Mutating an antibody Fv against a Veillonella RecA/RadA recombinase

A tyrosine on a surface loop, offering both an aromatic ring and a hydroxyl group, marks this site on a RecA/RadA recombinase from Veillonella. The target, possibly a single domain of that protein, has this sequence: MATYVNKGETVTFTATEAVAYGNVVAFATRIGVALENIPAGGSGTVGITGVYEIQAKASDKMAVGDAVYWSKTNKEITITADGNTPAGIAVSDKAAATAGVVAVKIG

The binder is an antibody Fv, and its starting sequence is: VH: EVTLKESGPALVKPTQTLTLTCTFSGFSFDGYLSLIGWIRQPPGKALEWLANIFGNDKKSYNPSLKNRLTISKDTSKNQVVLTMTNMDPVDTATYYCARDRIASFYVWGQGTMVTVSS VL: DIQMTQSPSSLSASVGDRVTITCLASEDIIGNLAWYQQKPGKAPKLLIYAASYLQSGVPSRFSGSGSGTDYTLTISSLQPEDFATYYCQQSGPSSWTFGGGTKVEIK

Predicted starting complex, target first:
Amino acid sequence: MATYVNKGETVTFTATEAVAYGNVVAFATRIGVALENIPAGGSGTVGITGVYEIQAKASDKMAVGDAVYWSKTNKEITITADGNTPAGIAVSDKAAATAGVVAVKIG
Amino acid sequence: EVTLKESGPALVKPTQTLTLTCTFSGFSFDGYLSLIGWIRQPPGKALEWLANIFGNDKKSYNPSLKNRLTISKDTSKNQVVLTMTNMDPVDTATYYCARDRIASFYVWGQGTMVTVSS
Amino acid sequence: DIQMTQSPSSLSASVGDRVTITCLASEDIIGNLAWYQQKPGKAPKLLIYAASYLQSGVPSRFSGSGSGTDYTLTISSLQPEDFATYYCQQSGPSSWTFGGGTKVEIK
Repeated sequence: MATYVNKGETVTFTATEAVAYGNVVAFATRIGVALENIPAGGSGTVGITGVYEIQAKASDKMAVGDAVYWSKTNKEITITADGNTPAGIAVSDKAAATAGVVAVKIG
Repeated sequence: EVTLKESGPALVKPTQTLTLTCTFSGFSFDGYLSLIGWIRQPPGKALEWLANIFGNDKKSYNPSLKNRLTISKDTSKNQVVLTMTNMDPVDTATYYCARDRIASFYVWGQGTMVTVSS
Repeated sequence: DIQMTQSPSSLSASVGDRVTITCLASEDIIGNLAWYQQKPGKAPKLLIYAASYLQSGVPSRFSGSGSGTDYTLTISSLQPEDFATYYCQQSGPSSWTFGGGTKVEIK
């Protein structure tokens, strides 16, 4: 038995430390993006679906379709899975050894 | 390639309403955090943010100017439109539109100079 | 709304100097800060986003730092092409604010 609630595009998130508007929020097995500033101990809206451009590890090469991960320590998208949170797949290319962003389909 | 171009009148008389159009290309404009903003710069002066419109049609305005500003979009024409009422000579400036990435304006139009004088 | 106080308003420096420009926000902006360079007659160019991330194509002599209300742009070794006006800008869900600008001139 199930009841429809909404499209599943956002969740309410309670922050333990302040989260800036546009910042990545790591959950256990996925990421979201804060749609507002969320003070420490406060609650706010986090986007959990869609495509987001996110800063990427400069040394990593990424191609459309690659599984990518969020490094909480370095606050960047990486191709390295170990120790990092699944973010989704890359939907843009990023050249190796180039500072920049990658478009990530999250969710 | 992402591009934006401002268009509108170069000369406006005091009290008239200014209408500026930003025509954009190279991206989809339908997200929660993706936005196009308008910024102006009087000759020799600092940049001043005017308004933002998000892909989901959420809008925000400079509080000191919000009673004079209206921002809208026409996704079928890839256009964002800014109107500013009751123009005054102090509103003489170069007007830019810009697209954001990670809450920062990473691509700007070339700007359009608007002079307000009788 | 949030006020951005940028200092100094102007400075003179020589090629090779280390240059530091500061922005103070009237309240905590949680790293939602960008730095722009503008040359006469040109649109601004993004240098730094999210307080400390280098925009693609920007030389590594530019760096950003800070947190809370205090933010700094540093040019480690000033080059001839760096003589320009620099702006900081805070971003939030309701309003965005530029600093007053810093004109960097050749000594």

All structures here are computed, and every binding outcome is a prediction drawn from a modelled interface rather than a measurement. Binder residues carry HC or LC for the heavy or light chain, unprefixed residues belong to the target, and numbering is sequential along each chain.

In the starting model that tyrosine, Tyr21, lies against HC Leu33, HC Ala103 and LC Pro93. On a target strand, Glu53 forms salt bridges with HC Arg99 and HC Arg101. Each candidate is built from, and compared with, the parent sequence, meaning the best design so far.

Were the binder to take on HC Ile102Ser + LC Ser91Ile, the predicted result would be a loss of binding. HC Ile102, in CDR-H3, rests against Glu53 and Ile54, while LC Ser91, in CDR-L3, only grazes Tyr21. Serine probably gives up useful nonpolar surface, but the candidate has no reliable bound model, and neither mutation can be blamed alone.

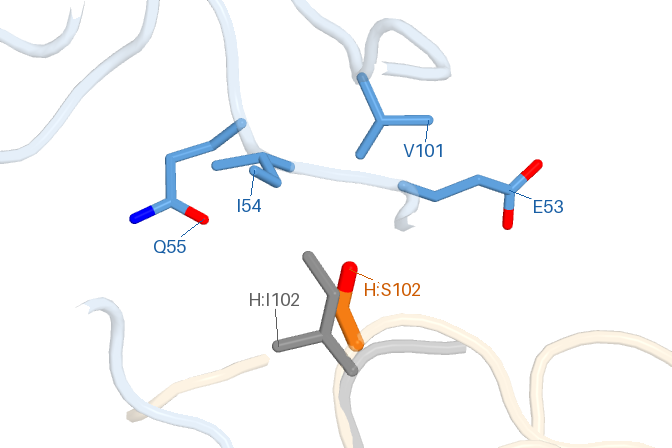
HC Ile102Ser near target Glu53, Ile54 and Val101, with the old side chain gray, the new one orange and target residues blue. The close-ups each come from a single predicted structure, whose polar contacts are dashed; some don't hold up in repeat predictions, and the text doesn't count them.

Here is the prediction for LC Ser56Asp + LC Gly92Tyr: binding is down. In the parent sequence, LC Ser56 of CDR-L2 hydrogen-bonds to the backbone of Ala99, and LC Gly92 of CDR-L3 brushes Tyr21. Aspartate lacks serine's hydrogen-bond donor, and tyrosine needs far more room than glycine. Either could matter, though the new contacts are uncertain.

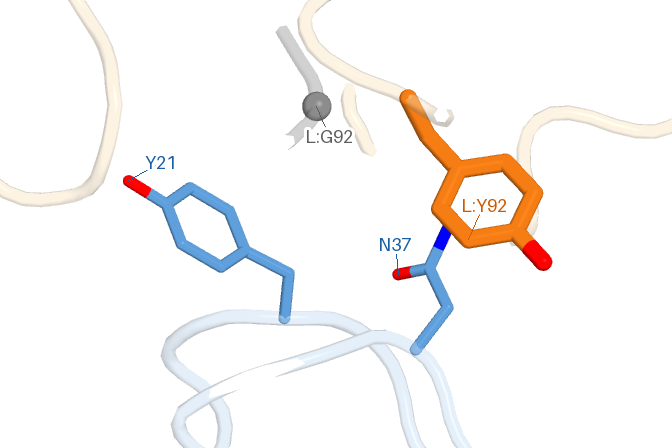
LC Gly92Tyr, overlaid on the parent structure, with target Tyr21 and Asn37.

Next to the parent sequence, the HC Lys58Pro + LC Asn32Pro candidate is expected to bind worse. HC Lys58, in CDR-H2, has no lasting target contact, and LC Asn32, in CDR-L1, lightly meets Ala20, Tyr21 and Asn37. Proline restricts the backbone and removes its amide hydrogen, so a loop may be distorted, but no dependable structure confirms this.

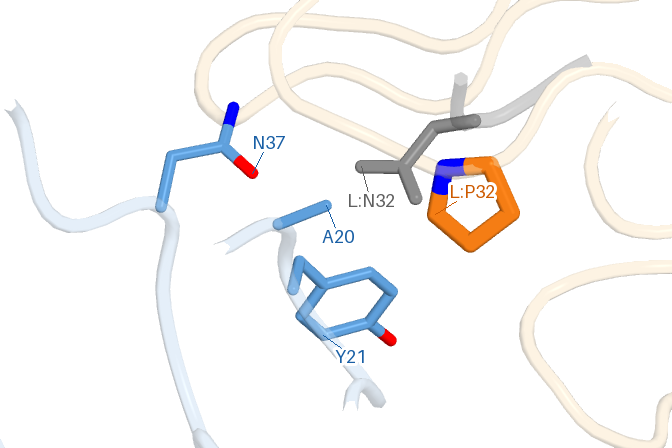
LC Asn32Pro, overlaid on the parent structure, with target Ala20, Tyr21 and Asn37.

Under HC Tyr32His + LC Asn32Ile, computed binding is impaired. HC Tyr32, in CDR-H1, hydrogen-bonds to Glu9 and leans on Leu35. Histidine shortens that side chain, while isoleucine removes a polar amide beside the Tyr21 loop. The model cannot place the candidate with confidence, and the two effects remain entangled.

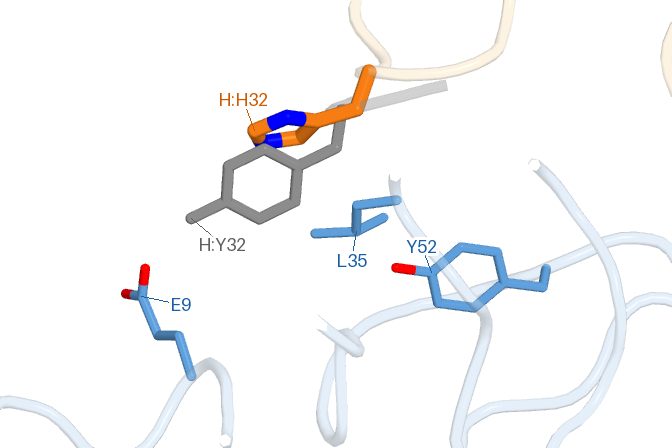
HC Tyr32His with target Glu9, Leu35 and Tyr52.

The HC Arg101Tyr form of the binder is predicted to grip the target less tightly. This CDR-H3 arginine lies along Glu53 and Val101 and pairs its charge with the glutamate. A rigid, neutral ring may fit that space poorly, although where the tyrosine settles is unclear.

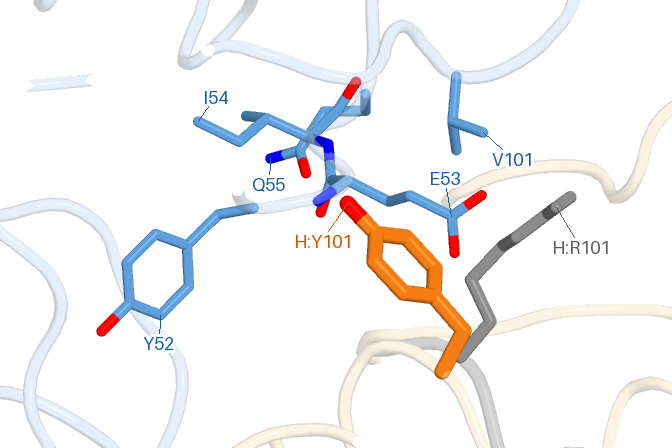
HC Arg101Tyr, overlaid on the parent structure, with target Glu53, Gln55 and Val101.

Were the binder to adopt LC Asn32Val alone, modelled binding would fall. No trustworthy pose emerges, and asparagine's light contacts explain little. Still, proline, isoleucine and now valine have all appeared here in losing candidates, which suggests that a polar side chain suits this spot beside Tyr21.

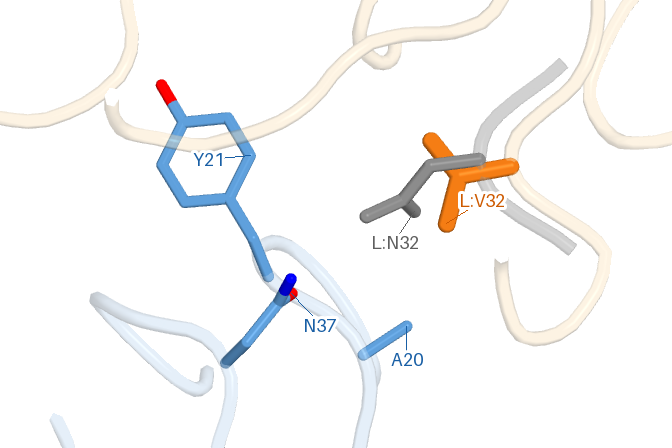
LC Asn32Val with target Ala20, Tyr21 and Asn37.

For HC Tyr32Thr + LC Ile30Leu, the computed call is that binding is down. LC Ile30, in CDR-L1, covers Ala18 and Ala20, and leucine keeps its nonpolar character. Threonine is the more drastic change, removing the ring that lies on Leu35, but without a reliable complex the cause stays open.

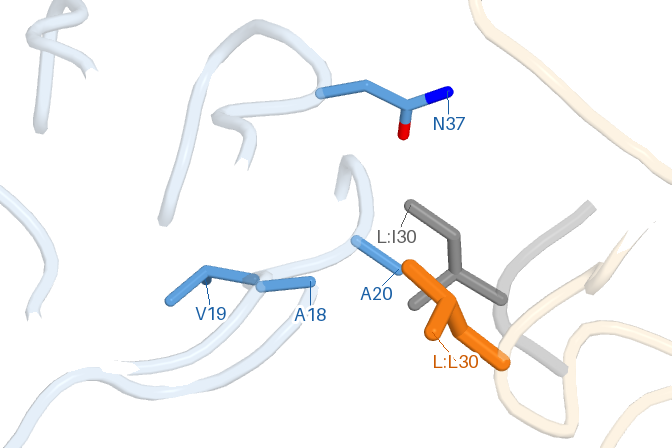
LC Ile30Leu with target Ala18, Val19 and Ala20.

Compared with the parent sequence, the LC Gly92Phe candidate is predicted to bind worse. Its contacts are unresolved, but this mutation stands alone. The glycine beside Tyr21 may be valuable because it takes up little room or permits a turn that other residues resist.

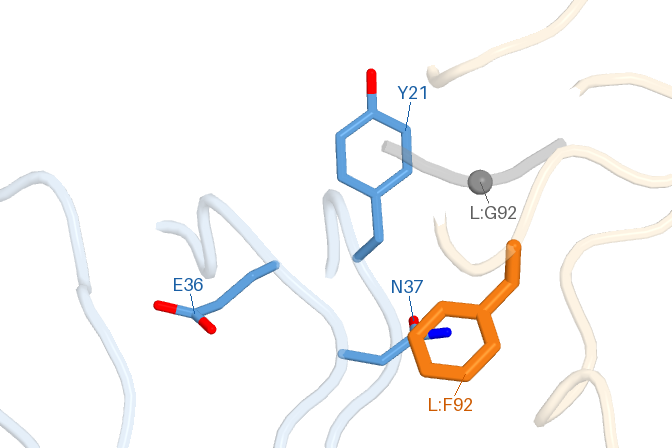
LC Gly92Phe, overlaid on the parent structure, with target Tyr21, Glu36 and Asn37.

Binding under HC Leu33Ile + LC Ile30Phe + LC Tyr53Leu is expected to be impaired. HC Leu33, in CDR-H1, nestles against Tyr21 and Leu35, while LC Tyr53, in CDR-L2, lies on Gln55 and hydrogen-bonds to the Lys75 backbone. The mutations respectively shift a branch point, add bulk over Ala18 and Ala20, and remove a hydroxyl. With no settled structure, any of them could be responsible.

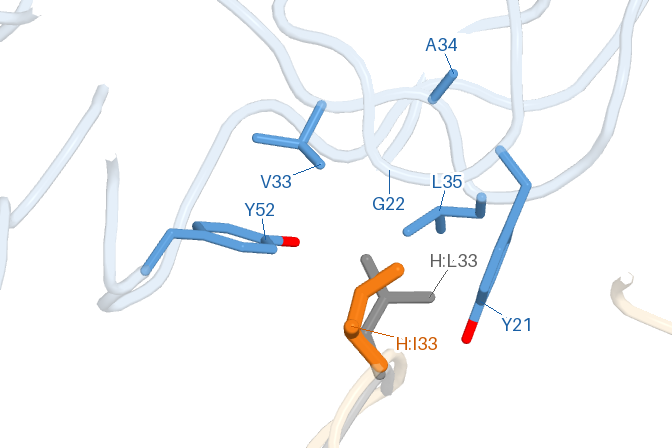
HC Leu33Ile with target Tyr21, Val33, Leu35 and Tyr52.

The HC Arg101Tyr + LC Leu54Trp + LC Gly92Val form has a weaker predicted grip. It repeats an unfavorable mutation opposite Glu53, again replaces the CDR-L3 glycine, and enlarges a CDR-L2 residue that only skims Ala99. Its pose is uncertain, and the tryptophan's own effect cannot be separated out.

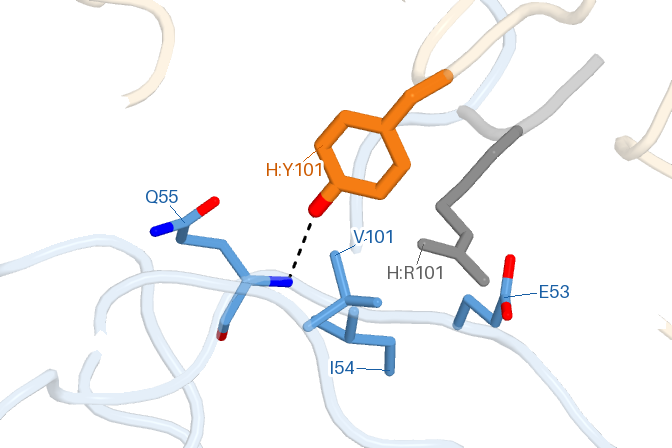
HC Arg101Tyr with target Glu53, Ile54, Gln55 and Val101.

Were the binder to take on HC Arg101His, the expected result would be little or no change in binding. Histidine is mostly neutral and unlikely to reproduce the salt bridge to Glu53, so lost charge alone probably does not explain the tyrosine result. A smaller ring may be easier to accommodate, but no firm model shows how. The mutation is not kept.

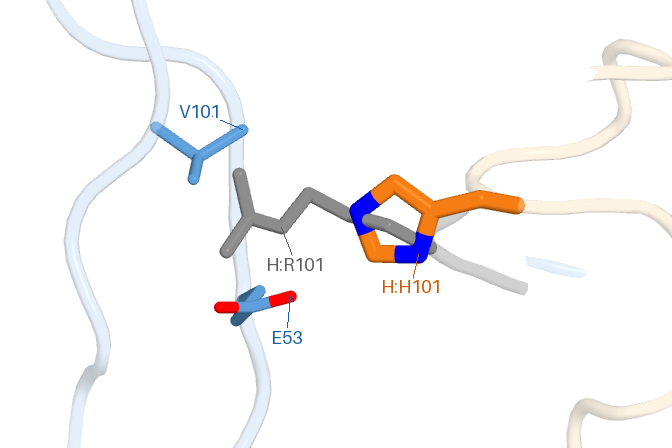
HC Arg101His with target Glu53 and Val101.

Here is the prediction for HC Tyr32Asp + HC Arg101Asn + HC Ile102Val: binding is down. Aspartate could bring a negative charge near Glu9, while the shorter CDR-H3 side chains could cover Glu53 less well. Both ideas rest on the old contacts, as the new ones are undetermined. The starting design remains the parent sequence.

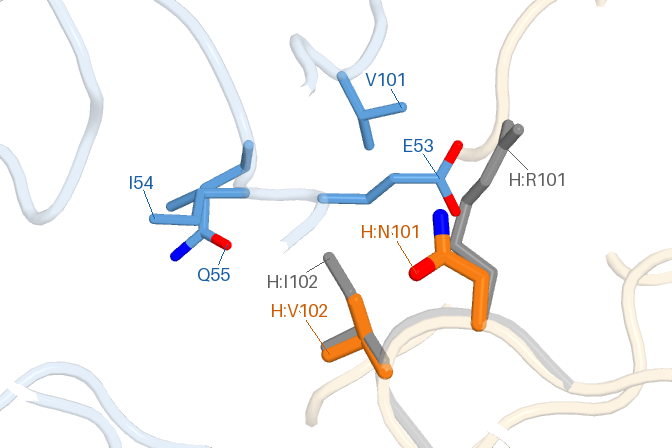
HC Arg101Asn + HC Ile102Val, overlaid on the parent structure, with target Glu53, Ile54 and Val101.

Next to the parent sequence, the HC Phe54Trp candidate is predicted to bind far better. The CDR-H2 phenylalanine hardly reaches Tyr21, whereas tryptophan presses against it and forms a hydrogen bond with it. The larger indole ring and its NH group plausibly supply both reach and polarity.

Elsewhere, HC Tyr32 gains packing with Glu9, HC Leu33 with Val33, and LC Pro93 with Glu36. The salt bridge from HC Arg99 to Glu53 disappears, as does the packing of LC Tyr49 against Gln55, so a large gain need not preserve every contact. This candidate becomes the parent sequence.

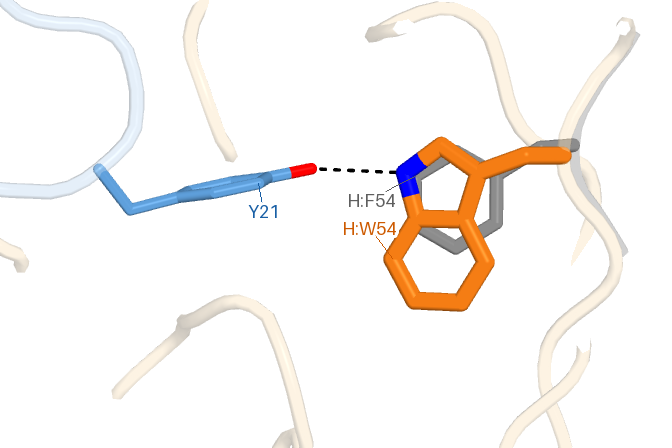
HC Phe54Trp with target Tyr21.

Under HC Tyr32Phe + LC Ile30Ala, modelled binding is impaired. Phenylalanine stays on Leu35 but loses tyrosine's hydrogen bond to Glu9 and its packing with Glu9 and Thr10. Alanine leaves Ala18 and Ala20 and merely brushes Lys75.

The wider interface also shifts. HC Trp54 loses its hydrogen bond to Tyr21, HC Arg101 its packing with Val101, and HC Ile102 its packing with Glu53. New contacts from HC Leu35 and HC Asp100 to Tyr21, and a salt bridge from HC Lys58 to Glu36, apparently fail to compensate. Both mutations are dropped.

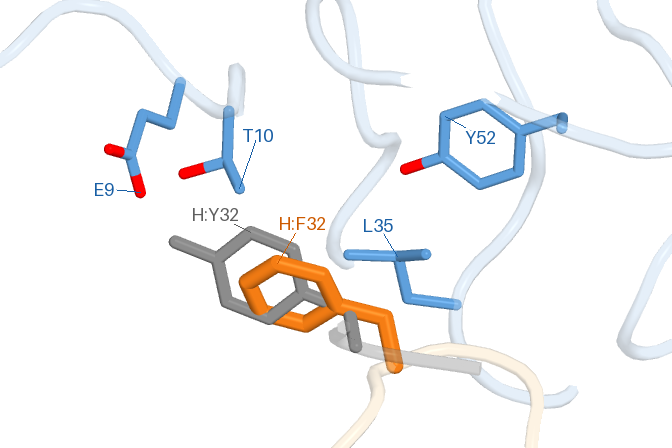
HC Tyr32Phe with target Glu9, Thr10 and Leu35.

The HC Tyr32Pro + LC Ile30Leu form is computed to grip the target more tightly. Proline also keeps only the Leu35 contact, so the bond to Glu9 appears dispensable. Leucine, unlike alanine, still covers Ala18 and Ala20. HC Leu33 now reaches Gly22, and LC Pro93 reaches Asn37.

Proline may steady CDR-H1 in a useful shape, but neither mutation is tested alone, and the same leucine appeared earlier in a losing pair on a different parent sequence. Both are carried forward.

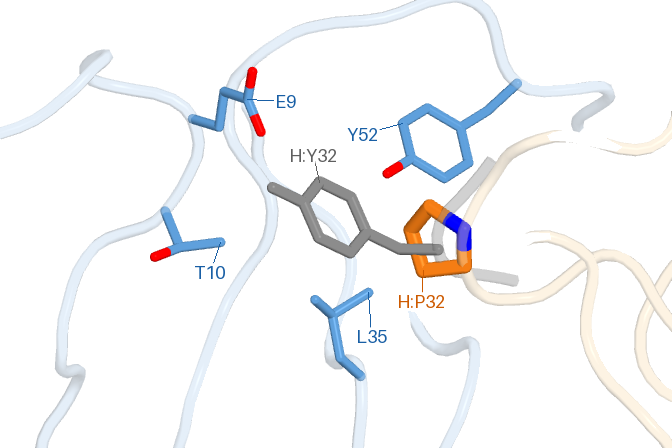
HC Tyr32Pro with target Glu9, Thr10 and Leu35.

Were the binder to add HC Lys58Arg + HC Ile102Leu + HC Tyr106Ala, predicted binding would improve. Arginine, with its longer reach, hydrogen-bonds to the Leu35 backbone, where lysine had no stable partner. Leucine stays against Glu53 and trades Ile54 for Val101. HC position 106, in CDR-H3, makes no persistent target contact before or after.

The framework residue LC Tyr49 gains a hydrogen bond to Gln55, while LC Tyr53 loses its bond to Lys75. HC Arg101 gives up its packing with Glu53 and Val101 but retains the salt bridge. The credit cannot be divided, and all three mutations are kept.

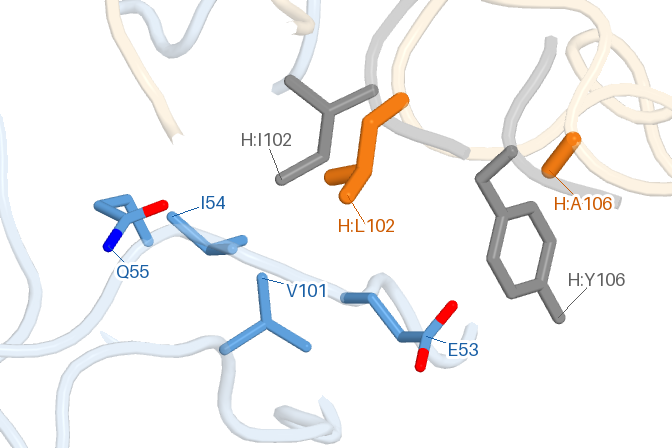
HC Ile102Leu + HC Tyr106Ala with target Glu53, Ile54 and Val101.

That candidate is the best overall, with a confidently modelled interface and far better predicted binding than the start. It carries HC Tyr32Pro + HC Phe54Trp + HC Lys58Arg + HC Ile102Leu + HC Tyr106Ala + LC Ile30Leu, giving this sequence: VH: EVTLKESGPALVKPTQTLTLTCTFSGFSFDGPLSLIGWIRQPPGKALEWLANIWGNDRKSYNPSLKNRLTISKDTSKNQVVLTMTNMDPVDTATYYCARDRLASFAVWGQGTMVTVSS VL: DIQMTQSPSSLSASVGDRVTITCLASEDILGNLAWYQQKPGKAPKLLIYAASYLQSGVPSRFSGSGSGTDYTLTISSLQPEDFATYYCQQSGPSSWTFGGGTKVEIK

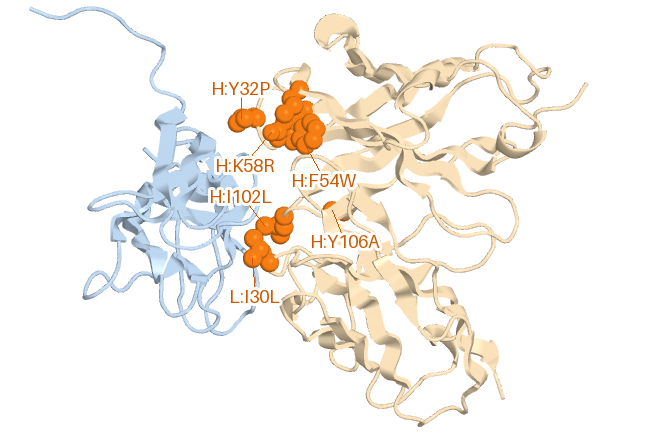
The whole final complex, with the target pale blue, the binder pale orange and side chains that differ from the start as orange spheres.

Above all, the predictions favor surrounding target Tyr21 with both packing and hydrogen bonds. Tryptophan at HC 54 provides both and is the only improvement traced to a single mutation. HC Leu33, HC Ala103, LC Pro93 and LC Trp96 also pack around the tyrosine, and the polar LC Asn32 hydrogen-bonds to its backbone.

Around that core, the models favor medium aliphatic side chains: HC Leu33 extending to Val33, Leu35 and Tyr52, LC Leu30 over Ala18 and Ala20, and HC Leu102 against Glu53 and Val101. HC Pro32 adds compact packing on Leu35. Polar links run from HC Arg58 to the Leu35 backbone, HC Arg101 to Glu53, and LC Tyr49 to Gln55, though several of these features are supported only in combination.

The predictions argue most directly against valine at LC 32, phenylalanine in place of LC Gly92, and tyrosine at HC 101, where histidine is tolerated. More tentatively, since these changes came with others, they discourage shrinking HC 102 or moving LC 30 far from the size of leucine.